# Tuning a nanobody against a Jiangella cupin domain protein

The target, a cupin domain protein from Jiangella: MRIQRRGEQAITAPQVHDGPGELTIDRYFPGVSRLPVSVHVWEFPPGAGEGPHTHDEDDSLAELYLVVRGSVRVTSGDETAELHEGDALYAAPGEEHGVLNHTDRPATLVLVWGPPAVTAPGSPTR

The starting nanobody: QVQLVESGGGLVQAEGSLRLSCLVSGDSDGLAYMGWYRQAPGKQREFVARIFLESDIKYADSVRGRFTISKDNSKKTLYLQMGSLQPEDTAVYYCRLLEVLTYWGQGTQVTVSS

The two are predicted to dock like this:
């Protein structure tokens, strides 16, 4: 059994993808996990955010953002939406996305991200 | 602080081989999202290869079959085995760690003479 306590692997990241403010990012089992994804918890102070960005085709990654406290405004392509506790954003490989805490309260998101699973050719559904 | 230090570059004749190494030190998320890029004089930096998580590997078409990316998690070291080198492979080679922030090494020069 391996246990990690809240905050033990946290880092502070300013201007993530040219976004405003500074995020606190708790990384879960860095360098230890063999899961096919990374799991993080991100703390967004009021006004802080991850700027809109895409990953290069060569750095193909998929990302899931789940709101567990507070609210955020998300962008994906031409769309904008507000997410509340229990809501999620899925950013498919190559999709532009950004996350902003537009509120005056802290927000907490769980992030699960990694390379997309390999699928058989011609499998159009997910 | 995260630091990336490349080594193993040098001068080699066409059809030769080199092995590049990149030592990762500091407070990083291990070697989860590593890659190699290169930049020839007067050109933009270009993708060479990456290895994500345990074994999700991709190569640029220009190096596929000639270069092999690998890593050793216990040594915190990323490798690039380069074979069948051609003058077009002459460049500064950069190690890159993709995390919340992106970290780059200072680069190592590879020169392939004809």
């Amino acid at each position: 059994m391996r246990i990690q306590r809240r905050g033990e692997q946290a880092i502070t990241a300013p201007q993530v993808h040219d976004g405003p403010g500074e995020l606190t990012i708790d990384r879960y089992f860095p360098g230890v996990s063999r899961l096919p994804v990374s799991v993080h918890v991100w703390e967004f102070p009021p006004g802080a955010g991850e700027g809109p960005h895409t990953h290069d085709e060569d750095d193909s990654l998929a990302e899931l953002y789940l709101v567990v406290r507070g609210s955020v405004r998300v962008t994906s392509g031409d769309e904008t939406a507000e997410l509340h506790e229990g809501d999620a954003l899925y950013a498919a490989p190559g999709e532009e996305h950004g996350v902003l805490n537009h509120t005056d309260r802290p927000a907490t998101l769980v992030l699960v991200w990694g390379p997309p699973a390999v699928t058989a050719p011609g499998s159009p559904t997910r | 602080q995260v630091q990336l230090v490349e080594s193993g570059g040098g001068l080699v004749q066409a059809e030769g081989s080199l092995r590049l190494s990149c030592l990762v030190s500091g407070d990083s998320d291990g070697l989860a999202y590593m890659g190699w890029y290169r930049q020839a004089p007067g050109k933009q930096r270009e993708f060479v290869a990456r290895i994500f998580l345990e074994s999700d590997i991709k190569y640029a078409d220009s190096v596929r079959g000639r270069f092999t990316i690998s890593k050793d998690n216990s040594k915190k070291t990323l490798y690039l085995q380069m074979g069948s080198l051609q003058p077009e492979d002459t460049a500064v080679y950069y190690c890159r760690l993709l995390e919340v922030l992106t970290y780059w090494g200072q680069g190592t020069q590879v020169t392939v003479s004809s």

The target's site included an acidic stretch (D56 to D59), a hydrophobic patch (L61, W113, P115), a loop (P30 to V37), a basic strand residue (R27) and a nonpolar cluster (I11, V16, I25). Numbering is sequential along each chain, without an antibody scheme. All structures were modeled, and the binding effects are estimates that no experiment has tested. Each mutant was built on and compared with the template, the best design up to then; every swap was in the nanobody.

1. D27->Y/G30->Y/F52->L/D56->P lowered predicted affinity. Binder D27 had formed a salt bridge with target R27, which tyrosine cannot do, and binder F52 had covered target L61 and P115. The mutant had no reliable pose, leaving the cause uncertain.

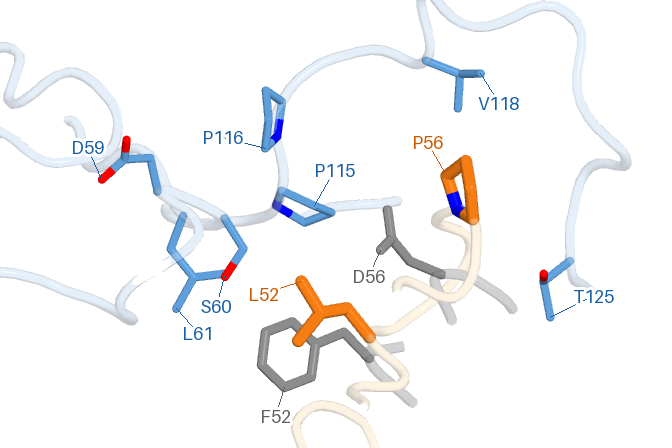
F52->L/D56->P near target D59, L61 and P115, with old side chains gray, new ones orange and target residues blue. Here and below, any dashes link polar atoms that lie close in one sampled model; the description keeps to bonds found in a majority of the models.

2. With D29->Y/L53->Y/R96->Y/E99->S, predicted affinity was far lower. The complex could not be modeled confidently, but removing the charges that paired binder R96 and E99 with target D59 and R27 plausibly hurt.

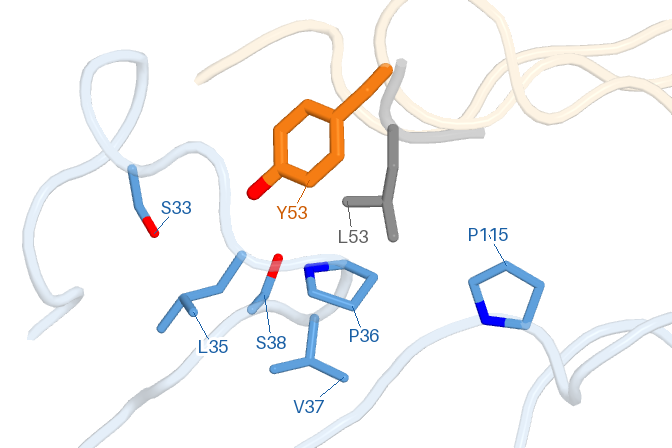
L53->Y near target P36, V37 and P115.

3. D29->L/I57->K/V100->I/L101->P gave much lower predicted affinity. Binder V100 had nestled against target V16, I25 and W42. Extra bulk beside a backbone-restricting proline may have distorted CDR3, though no dependable pose showed this.

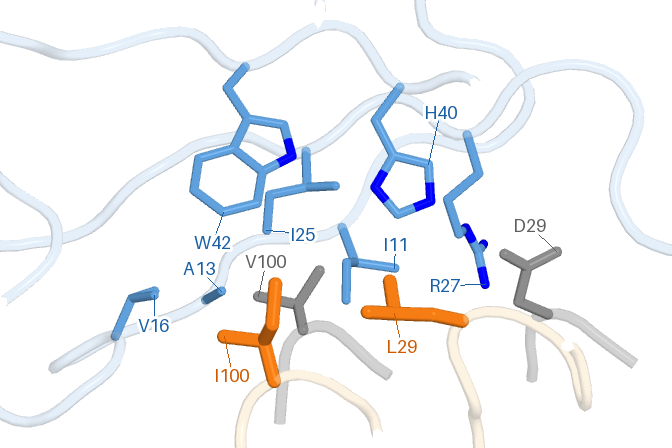
V100->I/D29->L near target V16, I25, R27 and W42.

4. D27->N/L53->F/E54->F/L98->K left predicted affinity about unchanged, and was not kept. Salt bridges to target R27 and R34 gave way to a hydrogen bond and packing alone, respectively, while binder K98 paired with target D59 and hydrogen-bonded to target H55. Gains and losses perhaps canceled.

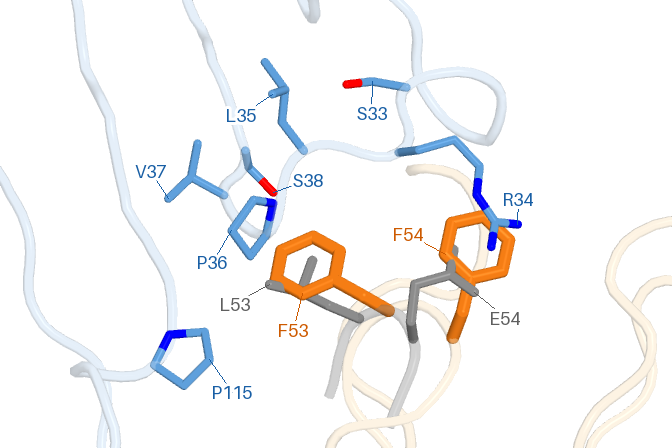
L53->F/E54->F near target R34, P36, V37 and P115.

5. Predicted affinity for Y33->N/L53->W/K58->G/V100->L was far lower. Binder Y33 had hydrogen-bonded to target S38 and W113, and binder K58 had paired with target D58. Without a trustworthy pose, no single loss could be blamed.

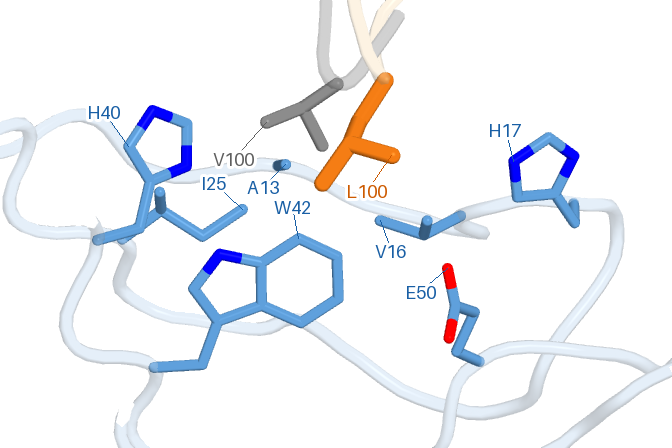
V100->L, overlaid on the template's pose, near target V16, I25 and W42.

6. E54->D/V100->L sharply lowered predicted affinity and left the pose unresolved. Both swaps were conservative, yet the shorter aspartate might have missed target R34, or leucine might have fitted poorly against target V16 and I25.

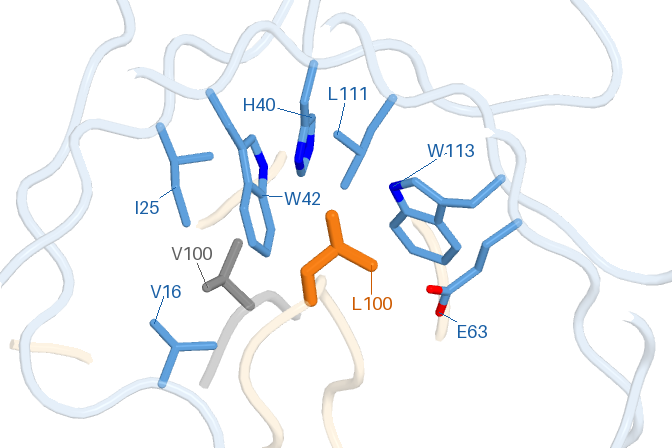
V100->L near target V16, I25 and W42.

7. After Y33->E/F52->Y/L53->Q/L98->F, predicted affinity was much lower. No convincing pose emerged; the first three swaps added polarity where the binder had met target P36, L61, W113 and P115, probably a poor match.

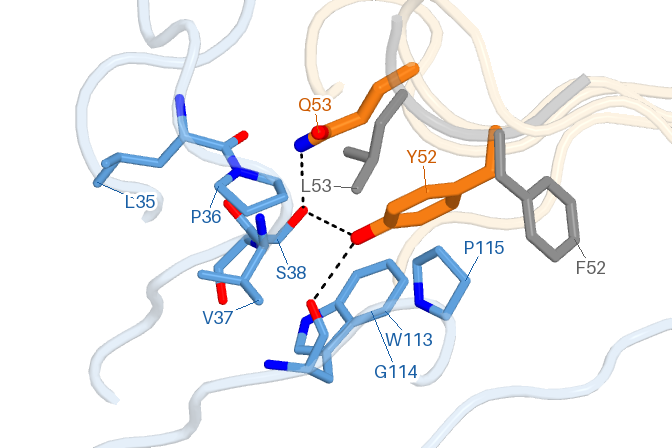
F52->Y/L53->Q near target P36, W113 and P115.

8. Y33->E/R50->N also gave far lower predicted affinity, with no settled pose. Binder R50 had hydrogen-bonded to the backbone of target D58. Removing a positive charge and adding a negative one beside the acidic stretch likely caused repulsion.

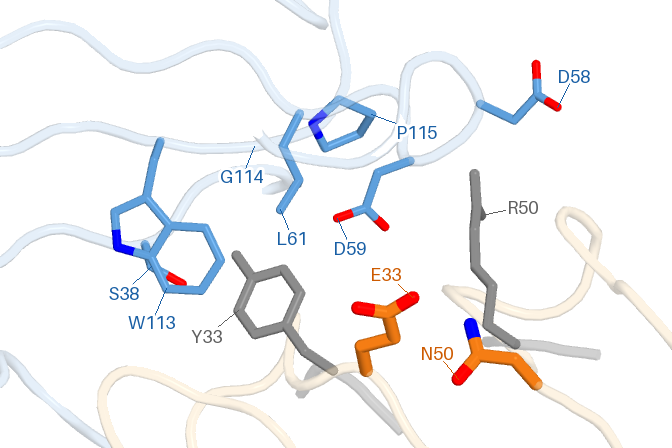
Y33->E/R50->N near target D58, D59 and W113.

9. A32->V/Y33->L/E99->D/L101->Y raised predicted affinity and became the template. In CDR1, L33 gave up tyrosine's hydrogen bonds and lay against target D59 and L61, while binder V32 took over packing with target W113. In CDR3, Y101 turned a glancing contact into packing with target A13 and a hydrogen bond to target P14's backbone, though binder D99 only grazed target R27 in this model. Better nonpolar fit may have outweighed the polar losses.

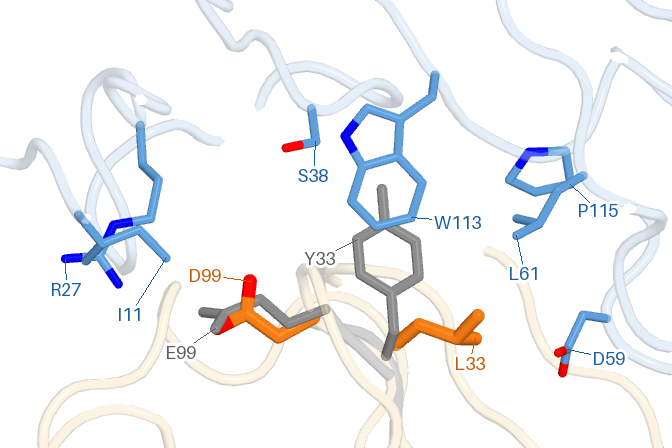
Y33->L/E99->D near target R27, D59, L61 and W113.

10. With E54->Y/D56->N, predicted affinity was higher again, and both swaps entered the template. Binder Y54 still rested on target R34 and added a hydrogen bond to target G31's backbone; binder N56 stayed on target P115. Shedding two negative charges may also have suited this partly acidic site.

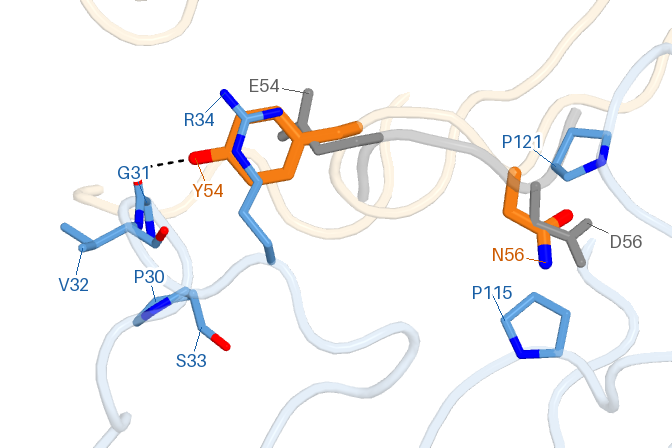
E54->Y/D56->N near target G31, R34 and P115.

11. D29->I/S55->D had lower predicted affinity. Neither position made much contact before or after, so the effect was probably indirect: binder D27, R50 and F52 lost interactions with target R27, D58 and L61, respectively.

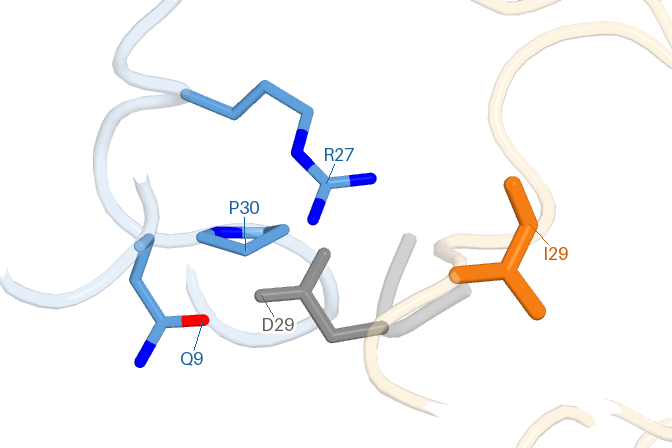
D29->I near target R27 and P30.

12. For G30->A/L33->F/S55->N/Y101->F, predicted affinity came out lower. New packing appeared against target P30, W113 and V16, but binder F101 no longer hydrogen-bonded to target P14, and binder R50 let go of the target's D58 and D59 backbone. The added packing apparently did not compensate.

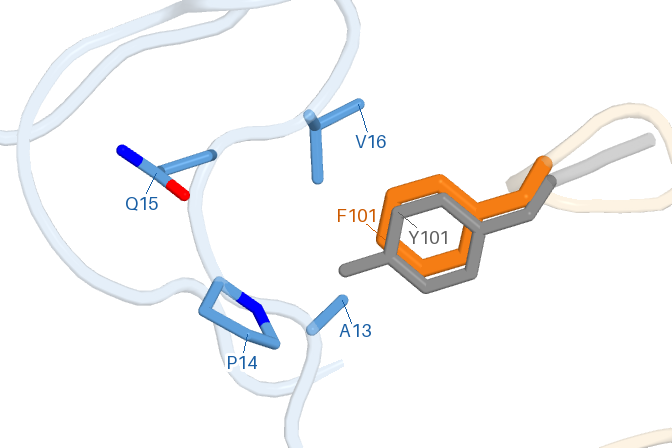
Y101->F near target A13, P14 and V16.

13. R50->Q/Y54->E/D99->N/Y101->R greatly lowered predicted affinity, leaving no credible pose. All four old residues had made polar contacts, including a salt bridge from binder D99 to target R27 in this template, so their contributions could not be separated.

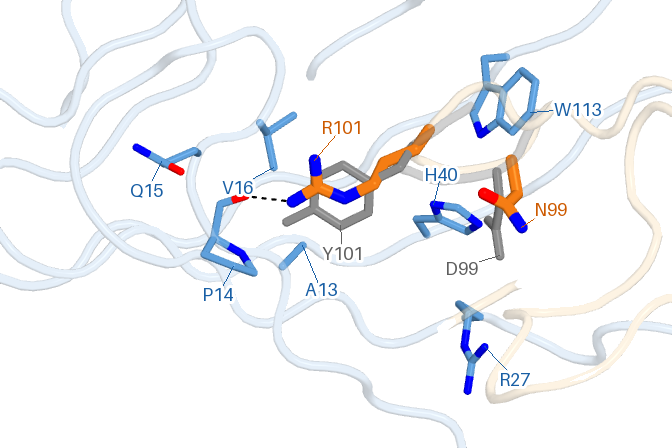
Y101->R/D99->N near target A13, P14 and R27.

14. L33->V/F52->V/L53->T/K58->Y produced far lower predicted affinity and a shifted pose. Binder F52 had spanned target V37, L61, W113, G114 and P115, whereas valine reached only P115. Binder Y58 lost the salt bridge to target D58. Both losses plausibly loosened CDR2.

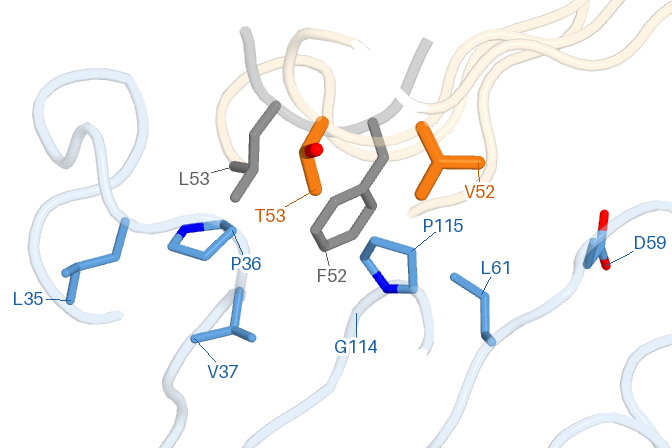
F52->V/L53->T near target P36, V37, L61 and P115.

15. Predicted affinity with G30->T/L33->F/R50->Y/K58->S was lower. Both basic residues' bonds to the target's acidic stretch vanished. Binder framework residue Y37 gained hydrogen bonds to target D58 and D59, seemingly an inadequate substitute.

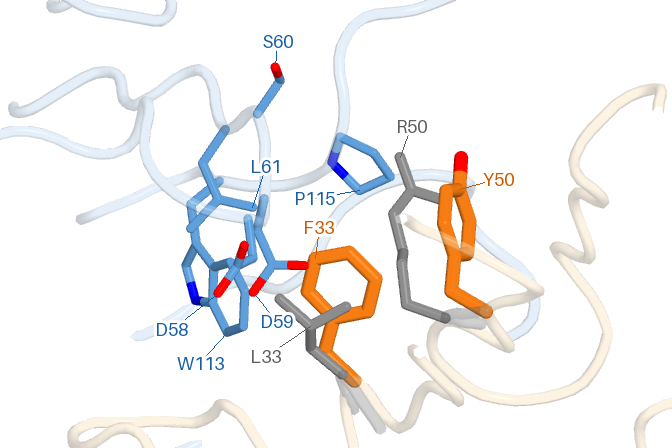
L33->F/R50->Y near target D58, D59, W113 and P115.

16. Y54->G/S55->D/L98->I/V100->A lowered predicted affinity steeply. Binder A100 only brushed the nonpolar cluster that valine had packed against, G54 lost contact with the target, and binder R50 lost its backbone hydrogen bonds. Any of these could have contributed.

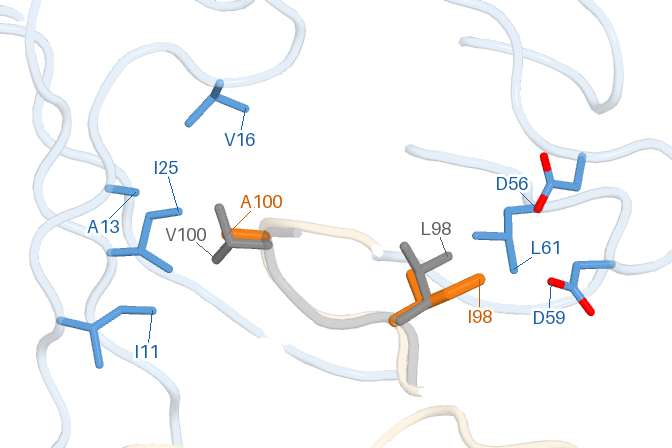
V100->A/L98->I near target I11, V16, I25 and D59.

17. D29->W/L33->D/R50->W/K58->Y yielded much lower predicted affinity. The pose was uncertain, but placing aspartate where leucine had touched target D59 and L61, while removing two positive charges, was probably electrostatically unfavorable.

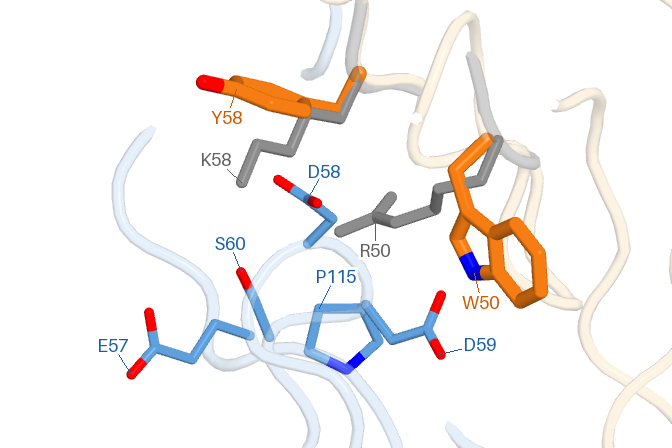
K58->Y/R50->W, overlaid on the template's pose, near target D58, D59 and P115.

18. D29->I/M34->I/L53->G/Y54->E gave higher predicted affinity and became the template. The new residues scarcely touched the target, and binder V32 and F52 lost packing with target W113 and L61, respectively. However, unchanged binder L31 now packed against target S33 and V37 and made a backbone-to-backbone hydrogen bond with target P30. Removing binder L53's side chain from target V37 may have made room, though no mutant isolated that swap.

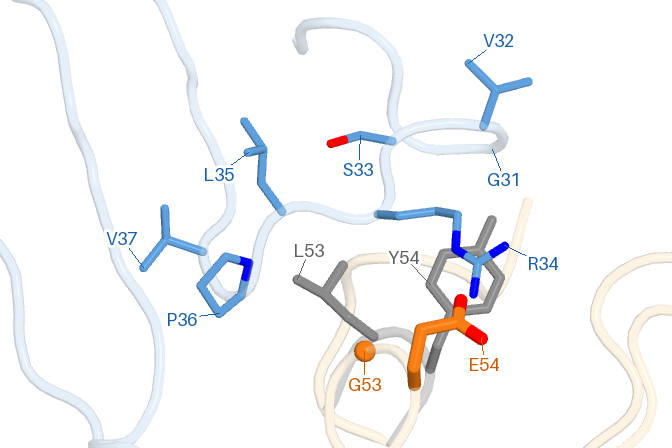
Y54->E/L53->G near target S33, R34, P36 and V37.

Mutant 18 was the best overall, with far higher predicted affinity than the start and a confidently modeled interface. It carried D29->I/A32->V/Y33->L/M34->I/L53->G/D56->N/E99->D/L101->Y, with position 54 back at glutamate.

Its sequence: QVQLVESGGGLVQAEGSLRLSCLVSGDSIGLVLIGWYRQAPGKQREFVARIFGESNIKYADSVRGRFTISKDNSKKTLYLQMGSLQPEDTAVYYCRLLDVYTYWGQGTQVTVSS

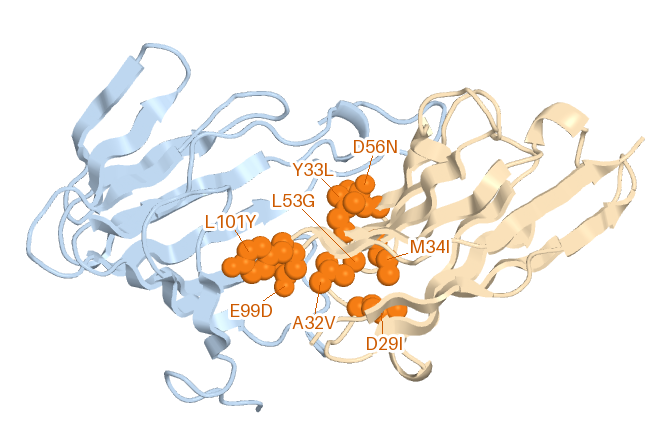
The final complex, with the target pale blue, the binder pale orange and side chains that differ from the start as orange spheres.

The predictions favored a binder that matched the target's charges patch by patch. Basic binder residues faced the acidic stretch: R50 bonded to its backbone, while K58 and R96 formed salt bridges. Acidic D27 and D99 on the binder paired with target R27.

Nonpolar fit carried much of the rest. The models favored a large aromatic at binder position 52 over target W113 and P115, leucines at binder positions 31 and 33 against target V37 and L61, and valine at binder position 100 in the nonpolar cluster. Binder N56 and Y101 combined packing with hydrogen bonds to the target's backbone.

The predictions argued against an acid at binder position 33, shrinking F52, resizing V100, or removing the binder's positive charges at 50, 58 and 96. Because swaps always came in groups, these preferences remained inferences from recurring patterns.